# Nanobody swaps against a Myb-like domain

The target is a Myb-like domain-containing protein from the PACMAD clade.

Target sequence: MWNVDEDVRLMSAWIEHSTDSTCGADKGGGQYWGEVVETYNKTTPPLRRRSAKQCKDRWHKINKLTDLFECAYVKARRVFTSGYSNEQWIAAAHKFYLNDNKDNKDVVGPFMLTEVWKICRDVPKWKTYN

Starting nanobody, numbered sequentially along the chain: QVQLVESGGGLVQAGGSLRLSCAASGFTISKNQMHWYRQAPGKEREWVAAIFSRTGVTHYADSVKGRFTISRDNAKNTVYLQMNSLKPEDTAVYYCNVGLRTRSGRRYDYWGQGTQVTVSA

Predicted complex (target, then binder):
């Protein structure tokens, strides 16, 4: 089971190795993901280290969920245009995410990757990818 | 010539603080992820903290979270580790580390000589 700190380190590793206009996890294939996995595992205790396949699969899951949350956040920003703080918009996004995705088989429960989303949403590569 | 020189270690009582420095030469720290490791006697070297080049995001081993802070001064090409609320189990030689890619894509790890940190009860 991946925990929040591991997810943050994985996304940070993905960002760290995205130097060009490369989009998506499949650019460069094994070479790129080899670098991402090496960086993740370097910062990870031996018992928690992951294979390239495990890192790539988890990254796709993280990317899908954070993209859904970004959609909910953009909606929150449009619906509540004045008087809201960023924290109030984030709280509204949590509610929209849960409600708008209740019939999505790939979404189980509330959004639990807020720290990951905060890191990646300010990174141009991630915005371009999505 | 790539070189990493750690300094700032010493003897300190439990609950105390130390600030370690890693002066880097032969490469630019702002374009490379920088790491601190430590090695206690008879144990394997363990990762402690990292600062990533792209985002500036910092990461910490669970054993040091909330007590240690990694930072950098790009103008001085120097990485720091501020260590607060020190415990006897933090006693170790602390190493600065960078992995640099060669033209062939192979990563080569560079290490400093280390600086001893001793925390007395």
């Amino acid at each position: 089971m991946w925990n929040v700190d591991e997810d943050v380190r994985l996304m940070s590793a993905w960002i760290e190795h995205s130097t060009d206009s490369t989009c998506g996890a499949d650019k460069g294939g094994g070479q790129y993901w080899g670098e991402v996995v090496e960086t993740y595992n370097k910062t990870t205790p031996p018992l928690r280290r992951r294979s390239a396949k495990q890192c790539k699969d988890r990254w796709h899951k993280i990317n899908k969920l954070t993209d859904l949350f970004e959609c909910a956040y953009v909606k929150a920003r449009r619906v509540f245009t004045s008087g809201y703080s960023n924290e109030q918009w984030i709280a509204a996004a949590h509610k929209f995410y849960l409600n708008d995705n209740k019939d999505n088989k790939d979404v189980v429960g509330p959004f639990m990757l807020t720290e990951v989303w905060k890191i990646c949403r300010d990174v141009p590569k991630w915005k371009t990818y999505n | 010539q790539v070189q990493l020189v750690e300094s700032g270690g010493g003897l300190v009582q439990a609950g105390g603080s130390l600030r370690l420095s890693c002066a880097a030469s032969g490469f630019t720290i702002s374009k490379n992820q920088m790491h601190w490791y430590r090695q206690a006697p008879g144990k394997e070297r363990e990762w402690v903290a990292a600062i990533f080049s792209r985002t500036g995001v910092t990461h910490y081993a669970d054993s040091v979270k909330g007590r240690f802070t990694i930072s950098r001064d790009n103008a001085k090409n120097t990485v720091y580790l501020q260590m607060n609320s020190l415990k006897p189990e933090d006693t170790a030689v602390y190493y600065c580390n960078v992995g640099l890619r060669t033209r062939s894509g192979r990563r080569y790890d560079y290490w400093g000589q280390g600086t001893q940190v001793t925390v007395s009860a």

All structures and binding outcomes here are computed predictions, not measurements.

Trial 1. Q: What does H59F/R101V do to the starting nanobody, the first reference? A: The pair is predicted to be tolerated, with no gain, and the reference stands. In CDR2, F59 gives up histidine's hydrogen bond to target S12 but lies against V8, R9 and S12. In CDR3, V101 loses the salt bridge to target E35. Neither polar contact seems essential, though the swaps could offset each other.

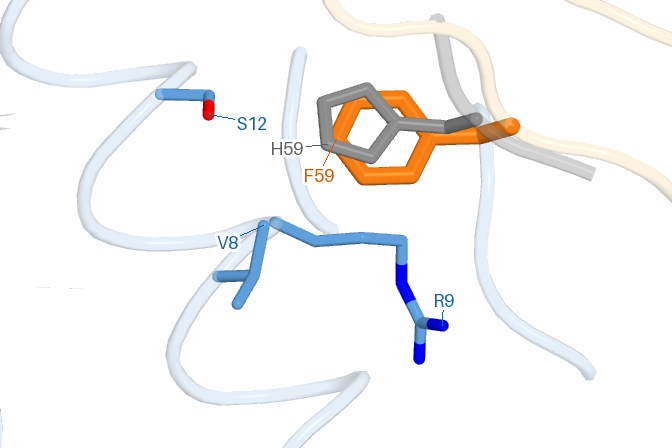
H59F beside target V8, R9 and S12, with the old side chain gray, the new one orange and target residues blue. These views use one predicted model apiece and draw its polar contacts as dashes; the text follows the consensus of the predictions, so the two can differ.

Trial 2. Q: How does F52K in CDR2 fare? A: It is predicted to be severely damaging and is dropped. F52 rests against target S12, A13, E16 and T39, whereas the lysine variant has no reliable modelled placement. A flexible, charged chain probably cannot replace the ring's broad surface, even with acidic E16 nearby.

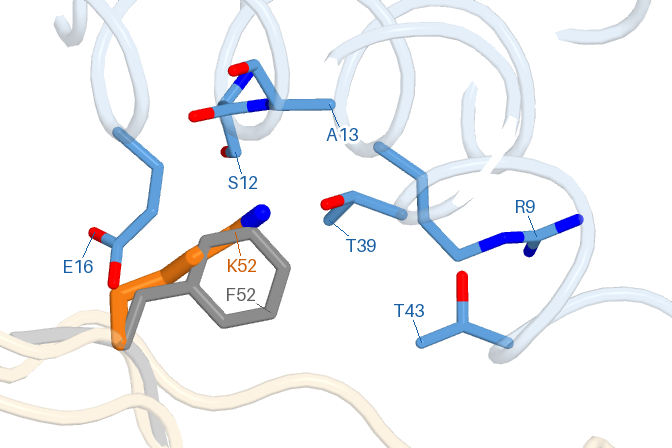
F52K laid onto the earlier design's pose, with target R9, S12, A13, E16, T39 and T43.

Trial 3. Q: What follows from R101K in CDR3? A: Predicted binding is essentially unchanged, so the reference stays. Lysine keeps arginine's salt bridge to target E35 and also leans against that residue. Either positive side chain appears to serve.

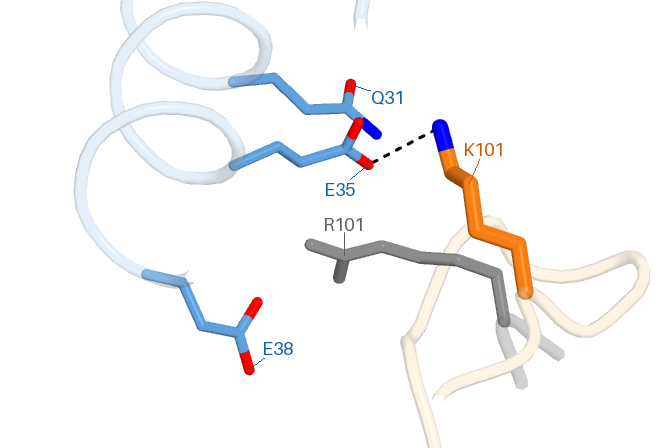
R101K with target Q31, E35 and E38.

Trial 4. Q: What is the effect of N97D in CDR3? A: The predicted effect is neutral, and the swap is not kept. A hydrogen bond to target K42 becomes a salt bridge. Binder D109 already pairs with that lysine, which may leave little for a second acid to add.

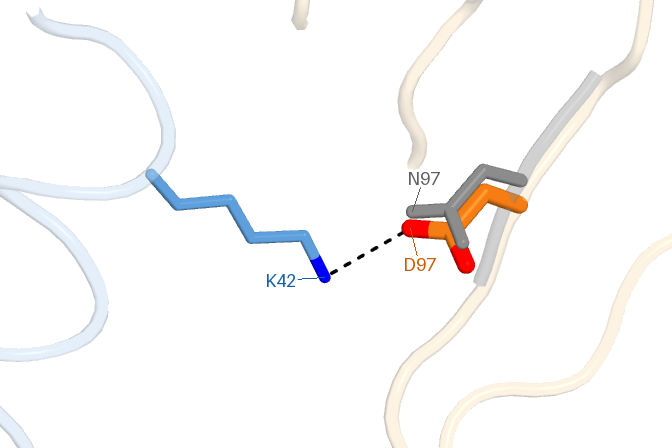
N97D with target K42.

Trial 5. Q: How does I29F/Q33L in CDR1 compare? A: The modelled interface improves, and this becomes the reference. Position 29 has no lasting contact with the target before or after. Q33 donated or accepted a hydrogen bond at target T39; L33 instead lies against E16 and forms a backbone hydrogen bond with it. Binder T55 gains a hydrogen bond to target S12, while binder K65 loses its salt bridge to D5. A closer fit around E16 and S12 may explain the gain, but neither swap is tested alone.

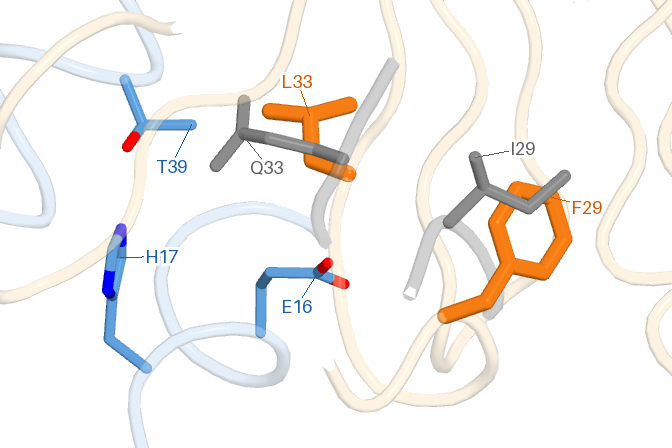
Q33L and I29F with target E16, H17 and T39.

Trial 6. Q: What happens with R54V/H59E in CDR2? A: The modelled interface holds level, and the reference remains. V54 retains the contact with target I15 and the backbone hydrogen bond to E16, and also reaches V123. E59 trades hydrogen bonds to target R9 and the T43 backbone for a salt bridge with R9. Position 54 seems to work through its backbone and nonpolar surface more than its charge.

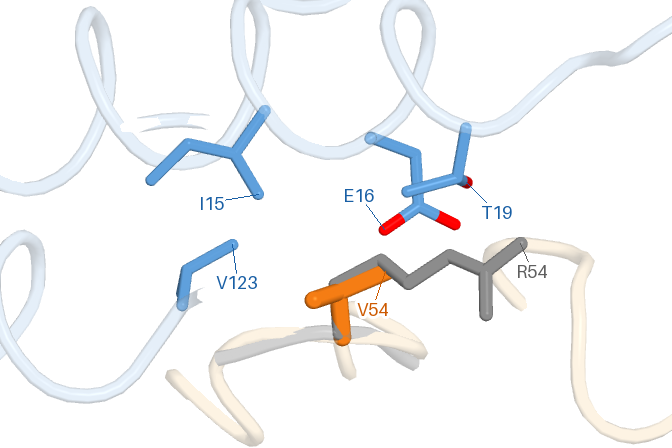
R54V with target I15, E16, T19 and V123.

Trial 7. Q: What comes of V57Y/R101K? A: The pair is predicted to improve binding and forms the new reference. In CDR2, V57 touched target V8 and I119; tyrosine also covers D5 and R9 and hydrogen-bonds to D5. K101 bridges to target D20 as well as E35, though it comes near positively charged K27. Since R101K alone was neutral on the starting design, the larger ring is the likelier contributor.

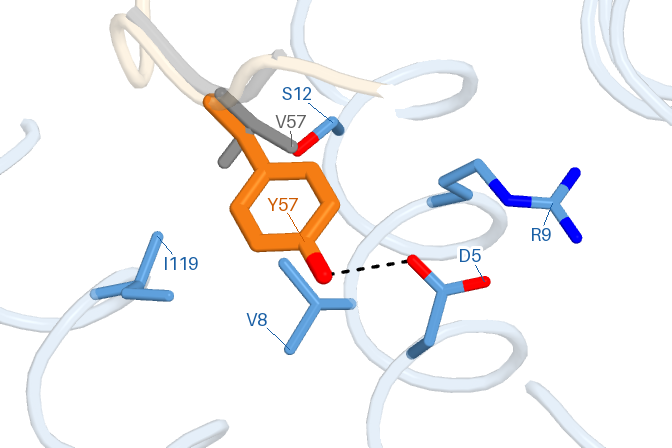
V57Y with target D5, V8, R9, S12 and I119.

Trial 8. Q: Where does S53M/K101Y lead? A: The modelled interface deteriorates, and both swaps are discarded. In CDR2, M53 keeps the backbone hydrogen bond to target E16 but loses the one made by serine's hydroxyl. Y101 exchanges its salt bridges for contact with target H17, E35 and E38, including a hydrogen bond to E38. Binder L33 also loses its bond to E16. Weaker anchoring there is a plausible cause, though either swap could be responsible.

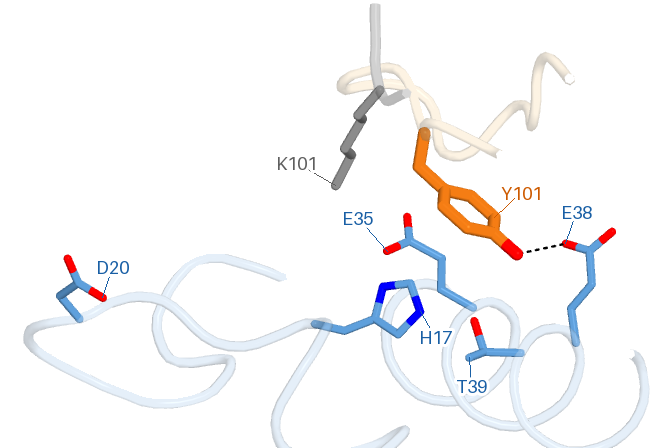
K101Y with target H17, D20, E35, E38 and T39.

Trial 9. Q: What does S53L/T55W do in CDR2? A: The predicted effect is strongly negative, so the reference is retained. S53 hydrogen-bonds to target E16, and T55 hydrogen-bonds to S12 while touching I119. The variant cannot be placed with confidence, leaving its contacts unknown. Replacing two small hydroxyl residues with bulky ones may both remove bonds and crowd the loop.

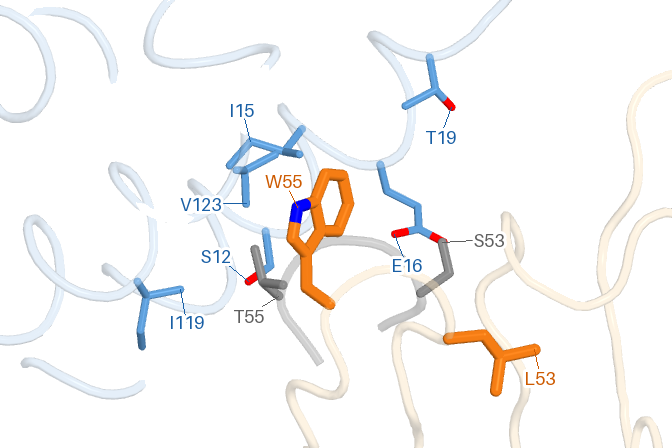
T55W and S53L laid onto the earlier design's pose, with target S12, I15, E16, T19, I119 and V123.

Trial 10. Q: How does S53T/Y57E in CDR2 turn out? A: It is predicted to impair binding greatly and is set aside. No dependable arrangement of the complex emerges. Glutamate would remove the ring covering target V8, R9 and I119 and bring negative charge near D5. Threonine keeps a hydroxyl for target E16, but its branch might fit poorly. The two effects cannot be separated.

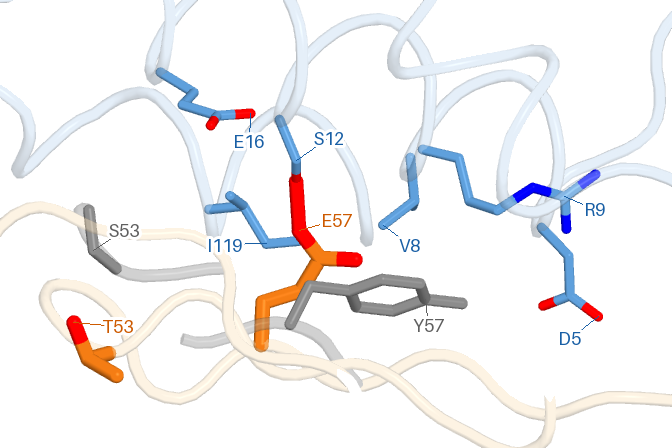
Y57E and S53T with target D5, V8, R9, S12, E16 and I119.

Trial 11. Q: What is the result of Y57F/G105D? A: This variant is predicted to bind more weakly and is not carried forward. F57 still meets target V8 and R9 but loses D5, including the hydrogen bond, and I119. In CDR3, G105 only grazed target E35, and aspartate makes no persistent contact. The tyrosine hydroxyl may matter, although an acid near E35 could also be unfavorable.

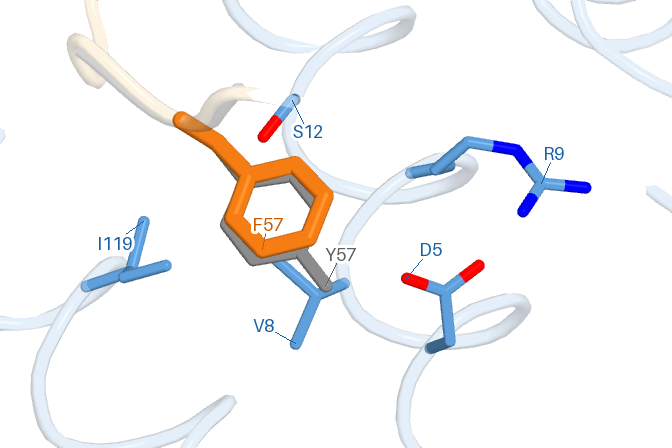
Y57F with target D5, V8, R9, S12 and I119.

Trial 12. Q: What about T58S in CDR2? A: It is predicted to be advantageous and becomes the reference. Neither side chain holds a contact with the target. Binder F52 regains contact with target T39, and H59 exchanges hydrogen bonds to D5, R9 and the T43 backbone for one to T43 itself. The effect is presumably indirect, and the contacts do not clearly explain it.

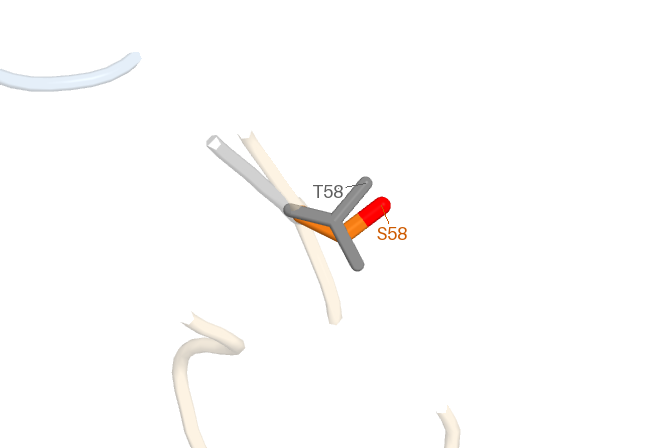
T58S, with no target residue close enough to be drawn.

Trial 13. Q: How does G99Q in CDR3 perform? A: Predicted binding stays about the same, as does the reference. Glycine is out of contact, and glutamine only brushes target E38 and K42, while binder T55 loses its contact with I15. Position 99 appears to have spare room but little to grip.

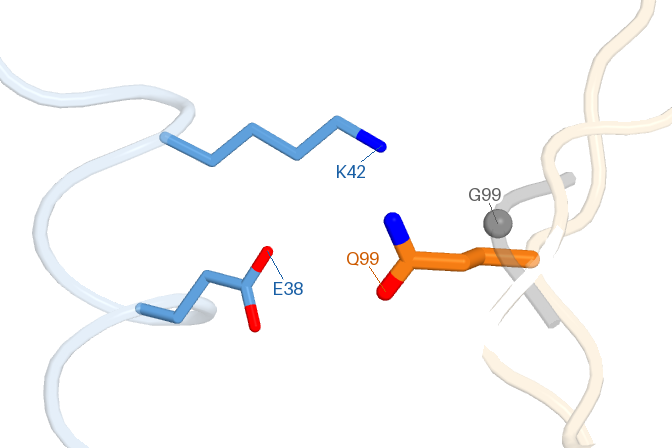
G99Q with target E38 and K42.

Trial 14. Q: What does T55I/H59W bring to CDR2? A: The modelled interface deteriorates sharply, and the pair is dropped. I55 still touches target S12 but loses the hydrogen bond to it and the contacts with I15 and I119. W59 lies against target R9, S12 and T43 without histidine's hydrogen bond to T43. Binder F52 and Y57 lose contacts too. The missing hydroxyl, the bulky tryptophan or both may unseat the loop.

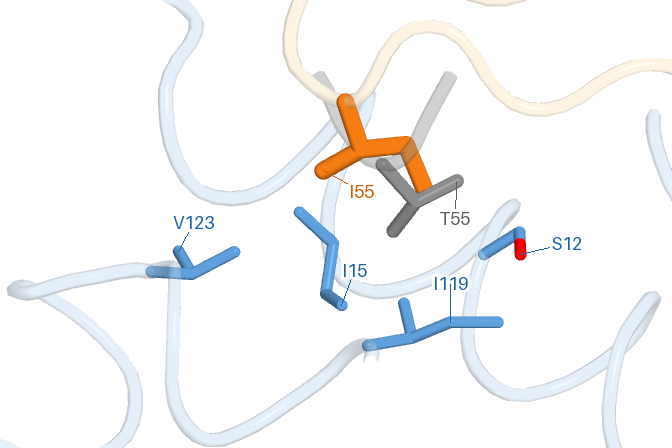
T55I with target S12, I15, I119 and V123.

Trial 15. Q: What is the outcome of F52N in CDR2? A: The variant is predicted to bind far more weakly and is not kept. Asparagine hydrogen-bonds to target E16 and the S12 backbone, but the ring's packing across R9, S12, A13, E16 and T39 disappears. Binder R54 and T55 also lose hydrogen bonds. Together with F52K, this suggests that polar groups cannot replace the ring.

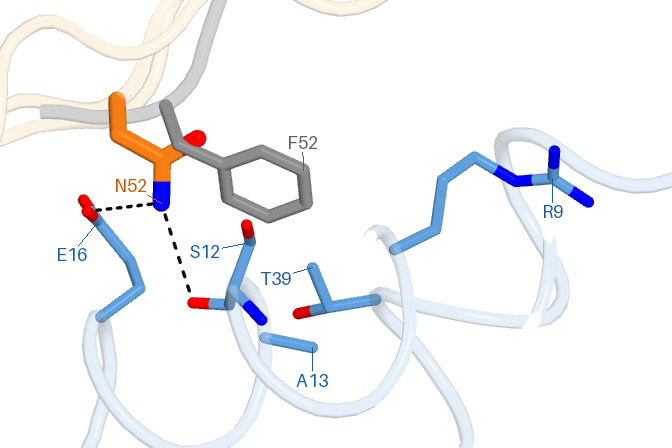
F52N with target R9, S12, A13, E16 and T39.

Trial 16. Q: How does G99D/D109E in CDR3 fare? A: It is predicted to be tolerated without benefit, leaving the reference in place. E109 preserves the salt bridge to target K42, D99 adds another, and binder N97 gains a hydrogen bond there. As with N97D, extra acid around this lysine seems to add little.

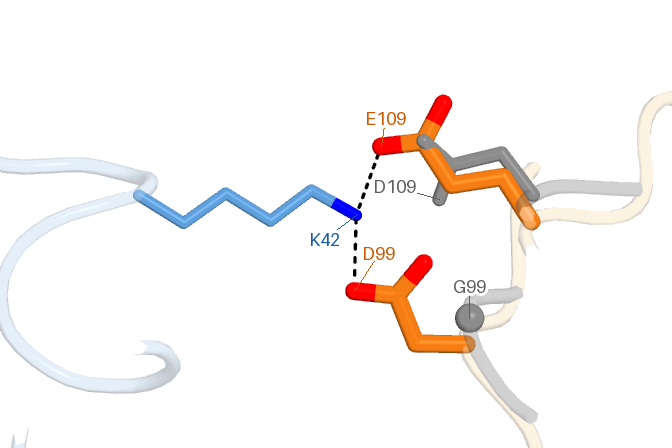
D109E and G99D with target K42.

Trial 17. Q: What does Y57I do in CDR2? A: It is predicted to be highly damaging, and the reference stands. Isoleucine keeps contact with target V8 and I119 but loses R9 and the hydrogen bond to D5. Binder H59 also parts from T43. This single swap suggests that nonpolar contact alone cannot match tyrosine's reach and hydroxyl.

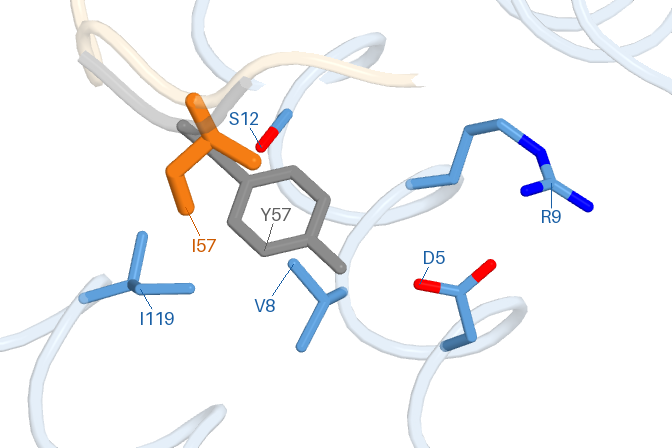
Y57I with target D5, V8, R9, S12 and I119.

The best design is the reference from trial 12, carrying I29F/Q33L/V57Y/T58S/R101K. It is predicted to bind far more tightly than the start, with a confidently modelled interface.

Final sequence: QVQLVESGGGLVQAGGSLRLSCAASGFTFSKNLMHWYRQAPGKEREWVAAIFSRTGYSHYADSVKGRFTISRDNAKNTVYLQMNSLKPEDTAVYYCNVGLKTRSGRRYDYWGQGTQVTVSA

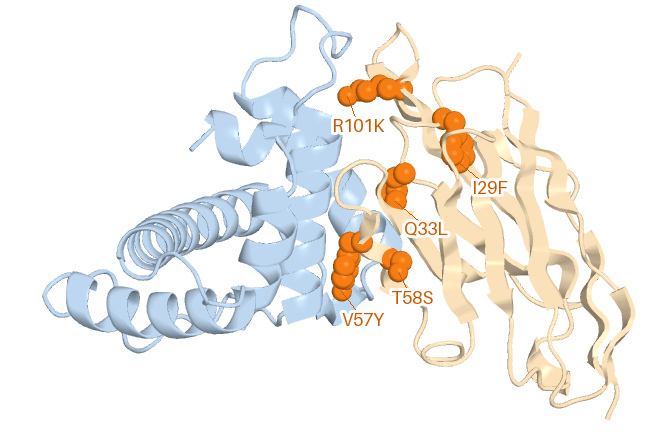
The whole final complex, with the target pale blue, the binder pale orange and side chains that differ from the start as orange spheres.

The predictions favor a binder whose CDR2 fits closely along the target helix from D5 to E16. They favor phenylalanine at binder position 52, against target S12, A13, E16 and T39, and tyrosine at 57, covering V8, R9 and I119 and hydrogen-bonding to D5. Small hydroxyl residues appear to suit 53 and 55, bonding to target E16 and S12, though these positions were changed only in pairs. Serine is favored at 58, and leucine at 33 together with phenylalanine at 29.

Binder positions 54, 59 and 99 allow more variety. In CDR3, a positive residue at 101 pairs with target E35 and an acid at 109 with K42, but further acids around K42 bring no predicted gain. The predictions argue against polar replacements for the ring at 52, giving up tyrosine at 57, and combinations that put bulkier side chains at 53 or 55.